Engineer: The target is the small subunit of acetolactate synthase from Actinomycetota: MSRKPRTVKKSQPNYRTLVVTVDNKFGVLARVSGLFARRGVNIKSLAVAPTDKAEFSRITVDLDIELESVSLDQIIKQLDKLINVVEIRALDPDKSVERELMIVTVKAEASQRDELVDHLDKVGGKVLNIGTESMMLSLVETSSVIDDFESFLSNFGIVELQRTGRVALDSL

The starting design is an 80-residue minibinder: GWRVEFFSLPLRDGELDIFMIVRTEDGKLILIPKKIKSEKEVQEYIEELEKNAKEYFSEEELEFAKGVLQFGKVMFAQAQ

In silico complex, binder last:
Amino acid sequence: MSRKPRTVKKSQPNYRTLVVTVDNKFGVLARVSGLFARRGVNIKSLAVAPTDKAEFSRITVDLDIELESVSLDQIIKQLDKLINVVEIRALDPDKSVERELMIVTVKAEASQRDELVDHLDKVGGKVLNIGTESMMLSLVETSSVIDDFESFLSNFGIVELQRTGRVALDSL
Amino acid sequence: GWRVEFFSLPLRDGELDIFMIVRTEDGKLILIPKKIKSEKEVQEYIEELEKNAKEYFSEEELEFAKGVLQFGKVMFAQAQ
Repeated sequence: MSRKPRTVKKSQPNYRTLVVTVDNKFGVLARVSGLFARRGVNIKSLAVAPTDKAEFSRITVDLDIELESVSLDQIIKQLDKLINVVEIRALDPDKSVERELMIVTVKAEASQRDELVDHLDKVGGKVLNIGTESMMLSLVETSSVIDDFESFLSNFGIVELQRTGRVALDSL
Repeated sequence: GWRVEFFSLPLRDGELDIFMIVRTEDGKLILIPKKIKSEKEVQEYIEELEKNAKEYFSEEELEFAKGVLQFGKVMFAQAQ
């Protein structure tokens, strides 16, 4: 078979997640990005933030799942050789937690507000602001839940949408 | 100087939804969204930061932000 099916669990997106911890030295991010460019790996999203230790930053990279497992191992080995890459984790979807932030302005007449709030409450989101014919909402959830909620909101009309992509850690 | 607290670049439907959270010197958070539609626009944003943000960011923080944006250029180049 030219391509083996992978284990797919609970409507997960088709990507692999690397969490790369770097020392915040001049040029480290340019070197990491250059490695991904040279390997021709498709990046779906990137999220970067400092860690609880000020000298380090954590990079969450979502990669296209068309990668062979051998190819991923090669990327990890090359990242490990880079100056100021401190740690690399390839997350197992079954043993990790991930979240994404959505902030959205959706069309909402007064008669529609209860329906929007009811759905938002079911997914654990929050109303940020209420306008005359719109609402601003936020949701921190898995990318899958946010995808489904976005589809629901499209029925009302999305005015403006911002999504961060995933941040993720190994599960306990 | 101002510090970058969070910087994300999801690529969706051919666009980058850039979302940067910056902490000012007095401790306030500023959310800076930007939608970028091409590799050329990423480069223009890098140049805008180099030109206009130096008085707010240290050299180190500006290099950090530009480094994140280099990923944006890679993402567009690979998505083609």

Where do they meet?

Analyst: The binder's first strand pairs with target K44 to V48. Its second helix covers a largely hydrophobic patch around target L29, F36 and I43, and its sheet reaches target L161 to V167. All structures and binding outcomes here are computed, not measured.

Engineer: Which way do the binder swaps K35→F and M75→N shift affinity?

Analyst: Sharply downward, by prediction. Strand residue K35 hydrogen-bonds to target L161's backbone, and helix residue M75 rests on target I43 and S45. Phenylalanine cannot donate that bond and asparagine is less hydrophobic, but no reliable pose emerges to separate their effects.

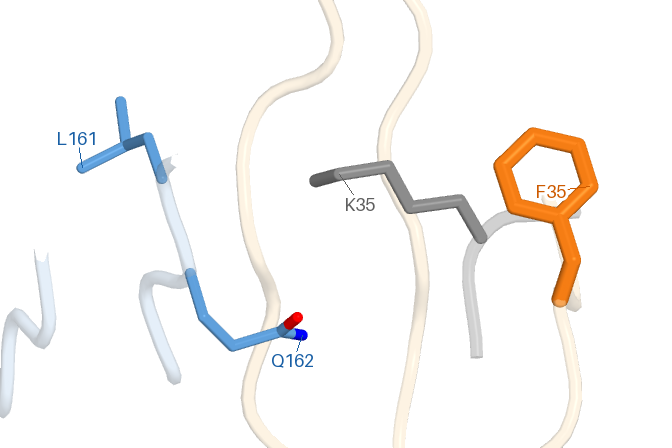
K35→F overlaid on the earlier pose near target L161 and Q162, with the old side chain gray, the new orange and the target blue. Here and below, any dashes link polar atoms that lie close in one sampled model; the discussion ignores those that don't recur across predictions.

Engineer: True or false: R12→W with V68→F boosts affinity.

Analyst: False; predicted affinity plunges, with no dependable pose. Tryptophan forfeits R12's salt bridge to target E150, and phenylalanine may crowd target V48, where the helix's V68 sits.

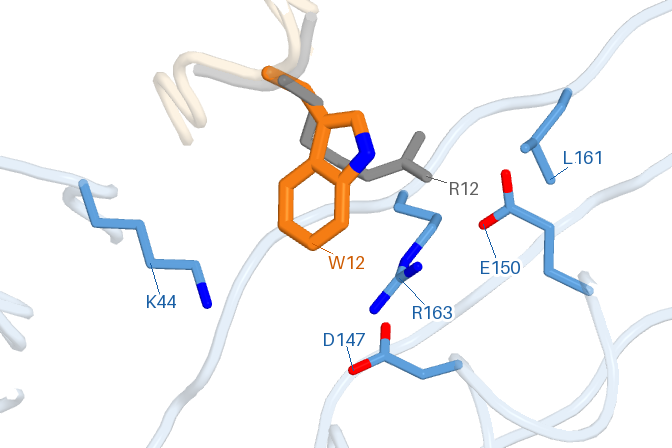
R12→W near target E150 and R163.

Engineer: Would E5→V with L9→K bind any differently?

Analyst: Yes, far more weakly in the model. Position 5 stays peripheral, but K9 loses leucine's packing and backbone bond with target L46, and binder F7 unpairs from target V48. A charge at this hydrophobic spot probably disturbs the strand pairing.

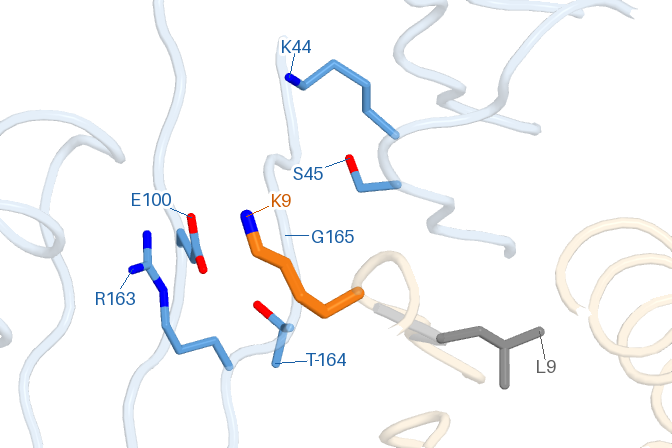
L9→K near target K44 and S45, with the old binder overlaid on the new pose.

Engineer: Do V4→I, F6→V and L9→T improve the fit?

Analyst: No, predicted binding is much worse, without a credible pose. V4 only grazes target P50, but F6 covers target A47, T164 and V167. Shrinking both it and L9 plausibly removes too much hydrophobic surface.

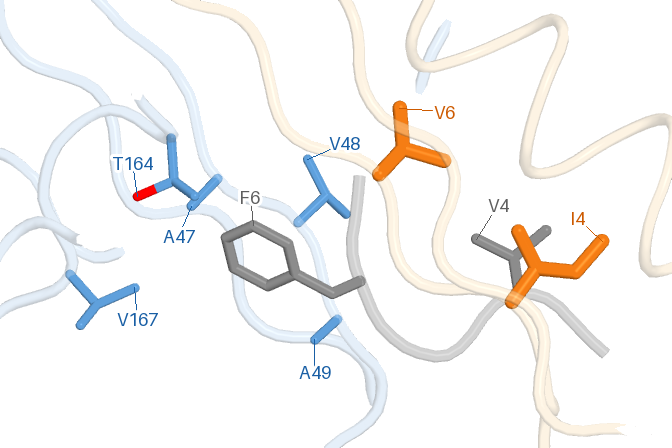
F6→V and V4→I with target A47, T164 and V167.

Engineer: Are F6→L, L9→F and L11→F a help or a liability?

Analyst: A severe predicted liability. Positions 9 and 11 keep their backbone bonds to target L46 and K44, while L6 merely brushes the surface its ring used to cover, making it the likeliest cause.

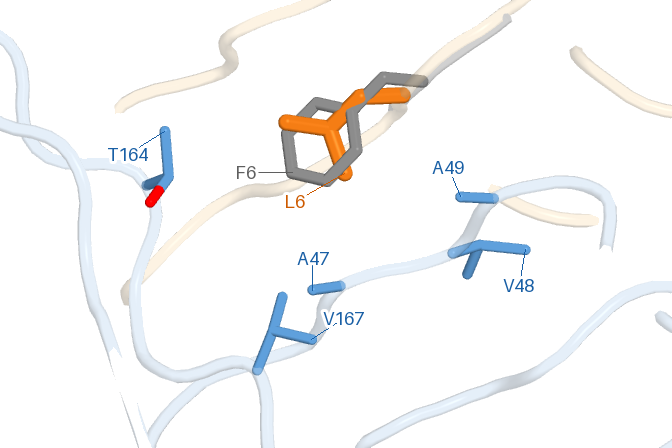
F6→L beside target A47, T164 and V167.

Engineer: Where do F7→L and Q78→N take affinity?

Analyst: Upward, by prediction, so this variant becomes the current lead. L7 keeps the backbone bond to target V48, and the shorter helix amide still bonds to the backbone of target F36 and V41. Binder F64 newly touches target S57, but the contacts hardly explain the gain.

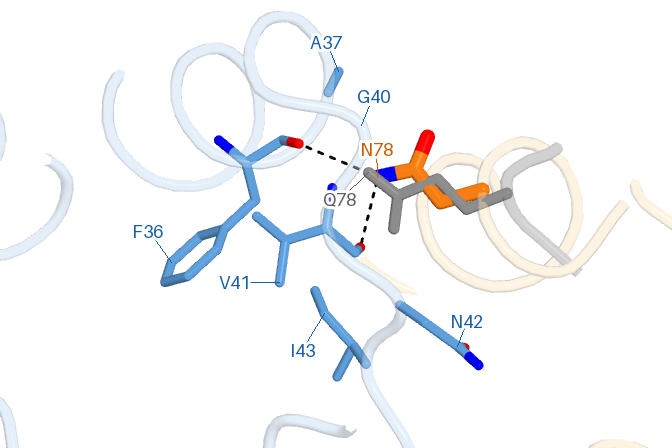
Q78→N among target F36, G40 and V41.

Engineer: True or false: D17→M with F19→K strengthens the current lead.

Analyst: False; computed affinity collapses, leaving no trustworthy pose. On the second strand, D17 bonds to target R163's backbone and F19 lies against target Q162 and T164. The swaps remove a carboxylate and a ring while adding positive charge near an arginine, any of which could hurt.

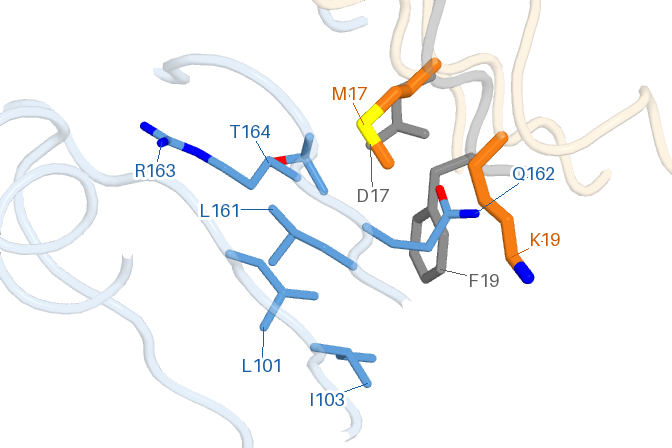
F19→K and D17→M near target Q162, R163 and T164.

Engineer: Would L7→N, S8→T and K35→R change binding?

Analyst: Yes, it is predicted to weaken greatly. N7 and R35 keep their bonds to target V48 and L161. T8 loses serine's bond to target T164, and binder D17 loses its bond to target R163. Asparagine also favors strands poorly, but no swap is isolated.

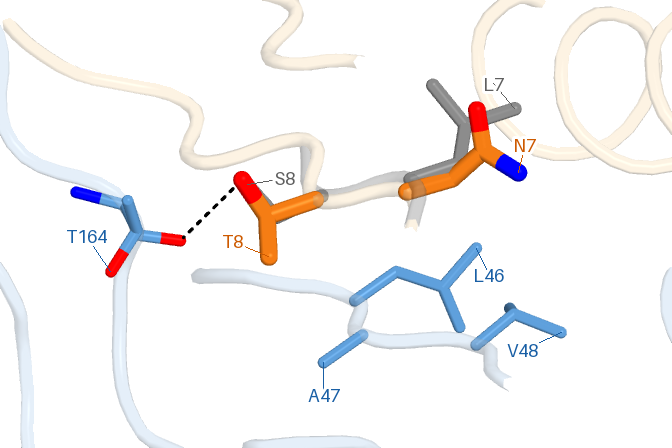
S8→T and L7→N beside target A47, V48 and T164.

Engineer: Do E5→K, F6→L and Q70→L improve complementarity?

Analyst: No, modelled binding deteriorates badly. Positions 5 and 70 have little contact before or after. L6 again only skims target A47 and loses target V167, strengthening the case for phenylalanine.

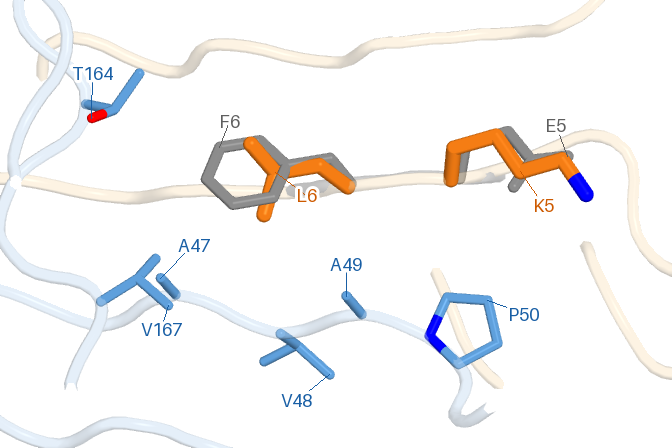
F6→L and E5→K near target A47, P50 and V167.

Engineer: Are E5→L, S8→T and P10→F an asset or a liability?

Analyst: A predicted asset, and all three join the current lead. Proline touches only target T164 and G165; F10 also reaches target K44, S45, E100 and R163. L5 stays peripheral, and T8 keeps its packing but loses the bond to target T164. The ring's wider coverage probably drives the gain, though it isn't tested alone.

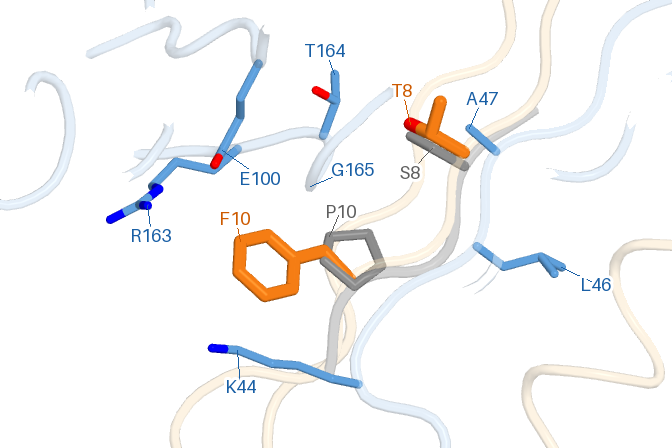
P10→F and S8→T among target K44, E100, R163 and T164.

Engineer: Which direction for M75→F with A79→D?

Analyst: Downward, the prediction says. F75 extends from target I43 across to L46, but binder F64 loses target L29, suggesting that the bulk shifts the helix. In the loop, D79 gives up a faint contact with target N42.

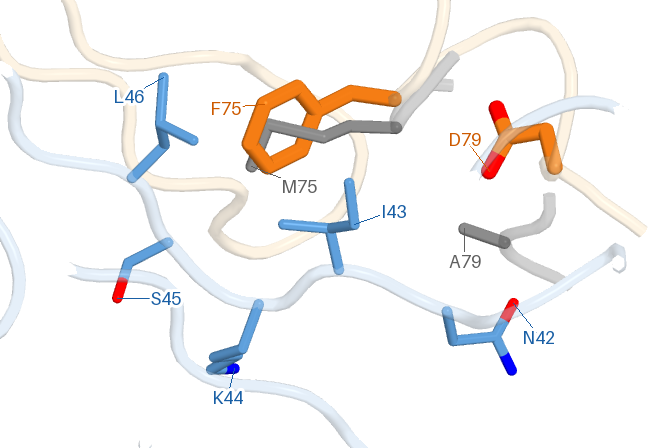
M75→F and A79→D along target N42 to L46.

Engineer: True or false: L7→A with F64→I raises affinity.

Analyst: False; expected affinity falls. A7 still pairs with target V48, but I64 loses that residue and scarcely reaches target L29. Binder V68 loses V48 too, so the smaller side chains may leave this patch underfilled.

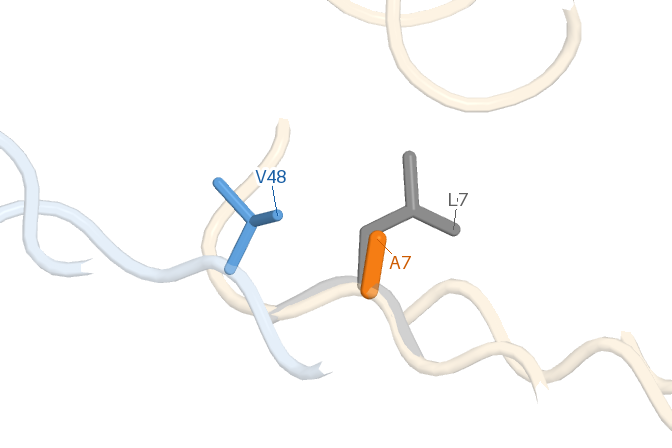
L7→A beside target V48.

Engineer: Would D17→T with F64→Y bind differently?

Analyst: Yes, more weakly in the model. Y64 keeps target L29 and V48 and adds a hydrogen bond to target S57. T17 loses the bond to target R163's backbone, which may outweigh that addition.

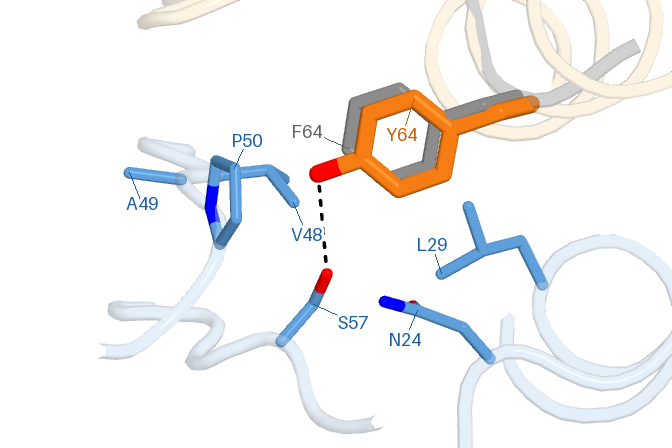
F64→Y among target L29, V48 and S57.

Engineer: Do R3→V, L9→M and V74→W make a better fit?

Analyst: No, predicted binding suffers heavily. Position 3 stays off the interface and M9 retains target L46. W74 bonds to target S33 but loses target F36, and binder N78's contacts loosen. Tryptophan may be too large for the helix to seat closely.

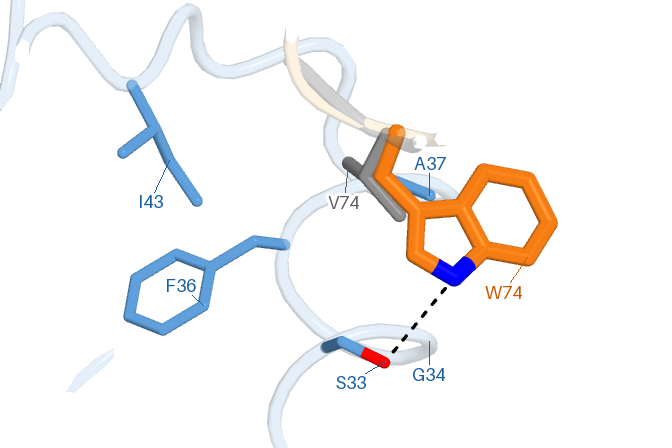
V74→W by target S33, F36 and A37.

Engineer: Is F6→Y with M75→L helpful or harmful?

Analyst: Harmful, by prediction. Y6 keeps target A49 and V167 but loses A47, perhaps to accommodate its hydroxyl. L75 still touches target I43, while binder F71 loses target L29. Either swap could be responsible.

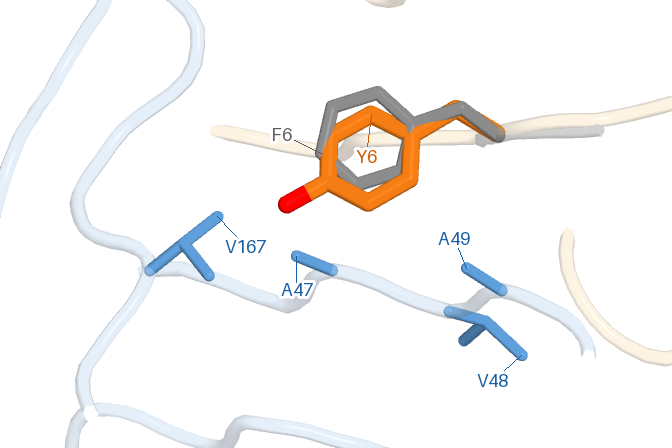
F6→Y near target A47, A49 and V167.

Engineer: How do L5→Y, E60→Q and F71→K move affinity?

Analyst: Steeply down, in the model. Positions 5 and 60 remain marginal. F71 fills the patch formed by target L29, V32, F36 and L46, and lysine loses the first three. Its new bond to target S33 seems poor compensation for that hydrophobic packing.

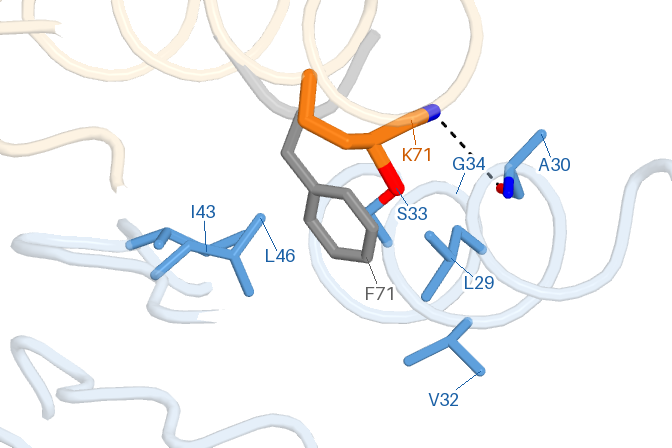
F71→K among target L29, V32, S33 and L46.

Engineer: True or false: R3→I, L5→I and F64→Y boost affinity.

Analyst: False; predicted affinity stays about level, and the current lead stands. Positions 3 and 5 still contribute little contact. Y64 keeps the ring's packing and again bonds to target S57. Tyrosine thus looks tolerated, pointing to D17→T as the earlier pairing's cost.

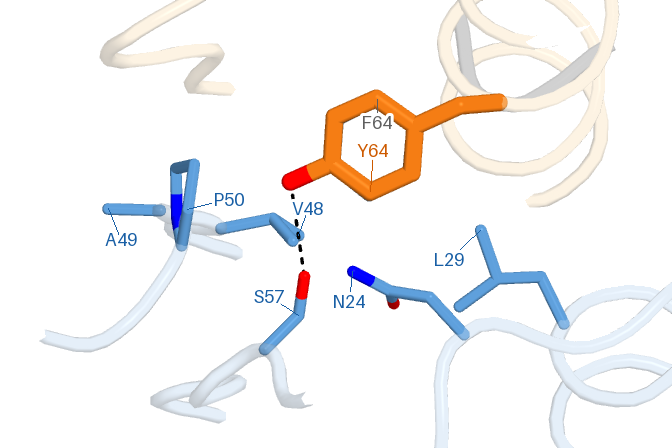
F64→Y near target N24, L29, V48 and S57.

Engineer: Would R3→K, T8→S and N78→A bind any differently?

Analyst: Essentially no differently, by prediction, so none is kept. K3 stays clear of the target, and S8 touches target A47 and T164 as threonine does. A78 trades the bonds to target F36 and V41 for contact with target N42, so those bonds appear dispensable.

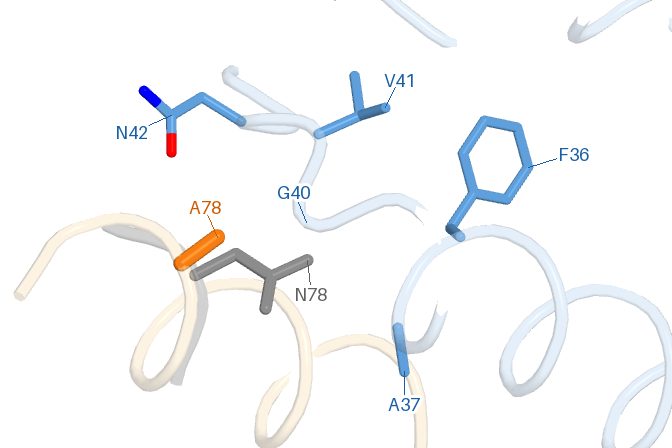
N78→A near target F36, V41 and N42.

Engineer: Which design comes out best overall?

Analyst: The one carrying E5→L, F7→L, S8→T, P10→F and Q78→N, which has a confidently modelled interface and is predicted to bind better than the start: GWRVLFLTLFLRDGELDIFMIVRTEDGKLILIPKKIKSEKEVQEYIEELEKNAKEYFSEEELEFAKGVLQFGKVMFANAQ

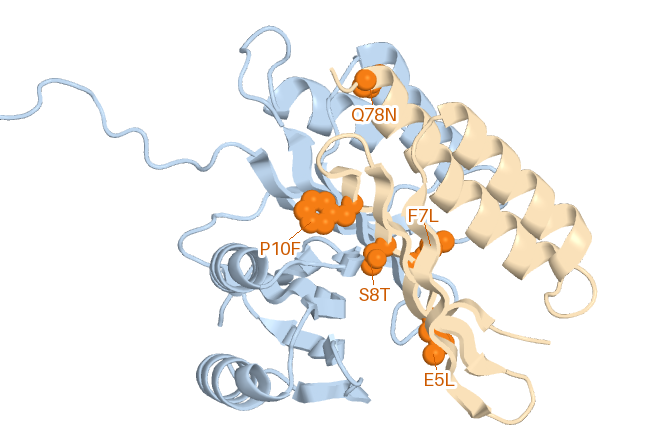
The final complex, with the target pale blue, the binder pale orange and the changed side chains as orange spheres.

Engineer: What does this target want from a binder?

Analyst: The predictions favor a strand whose positions 7, 9 and 11 pair with target V48, L46 and K44, with leucine at 9 and phenylalanine at 6 and 10. Around target L161 to T164, they favor keeping binder D17, F19 and K35, plus R12 for its salt bridge to target E150.

On the helix, they favor F71 in the hydrophobic patch, phenylalanine or tyrosine at 64, and the modest bulk of V68, V74 and M75. Positions 3, 5, 8 and 78 look more forgiving. They disfavor lysine at 9, 19 or 71, smaller side chains at 6 or 64, and large rings at 68, 74 or 75. Because every variant combines swaps, each single-position preference is an inference.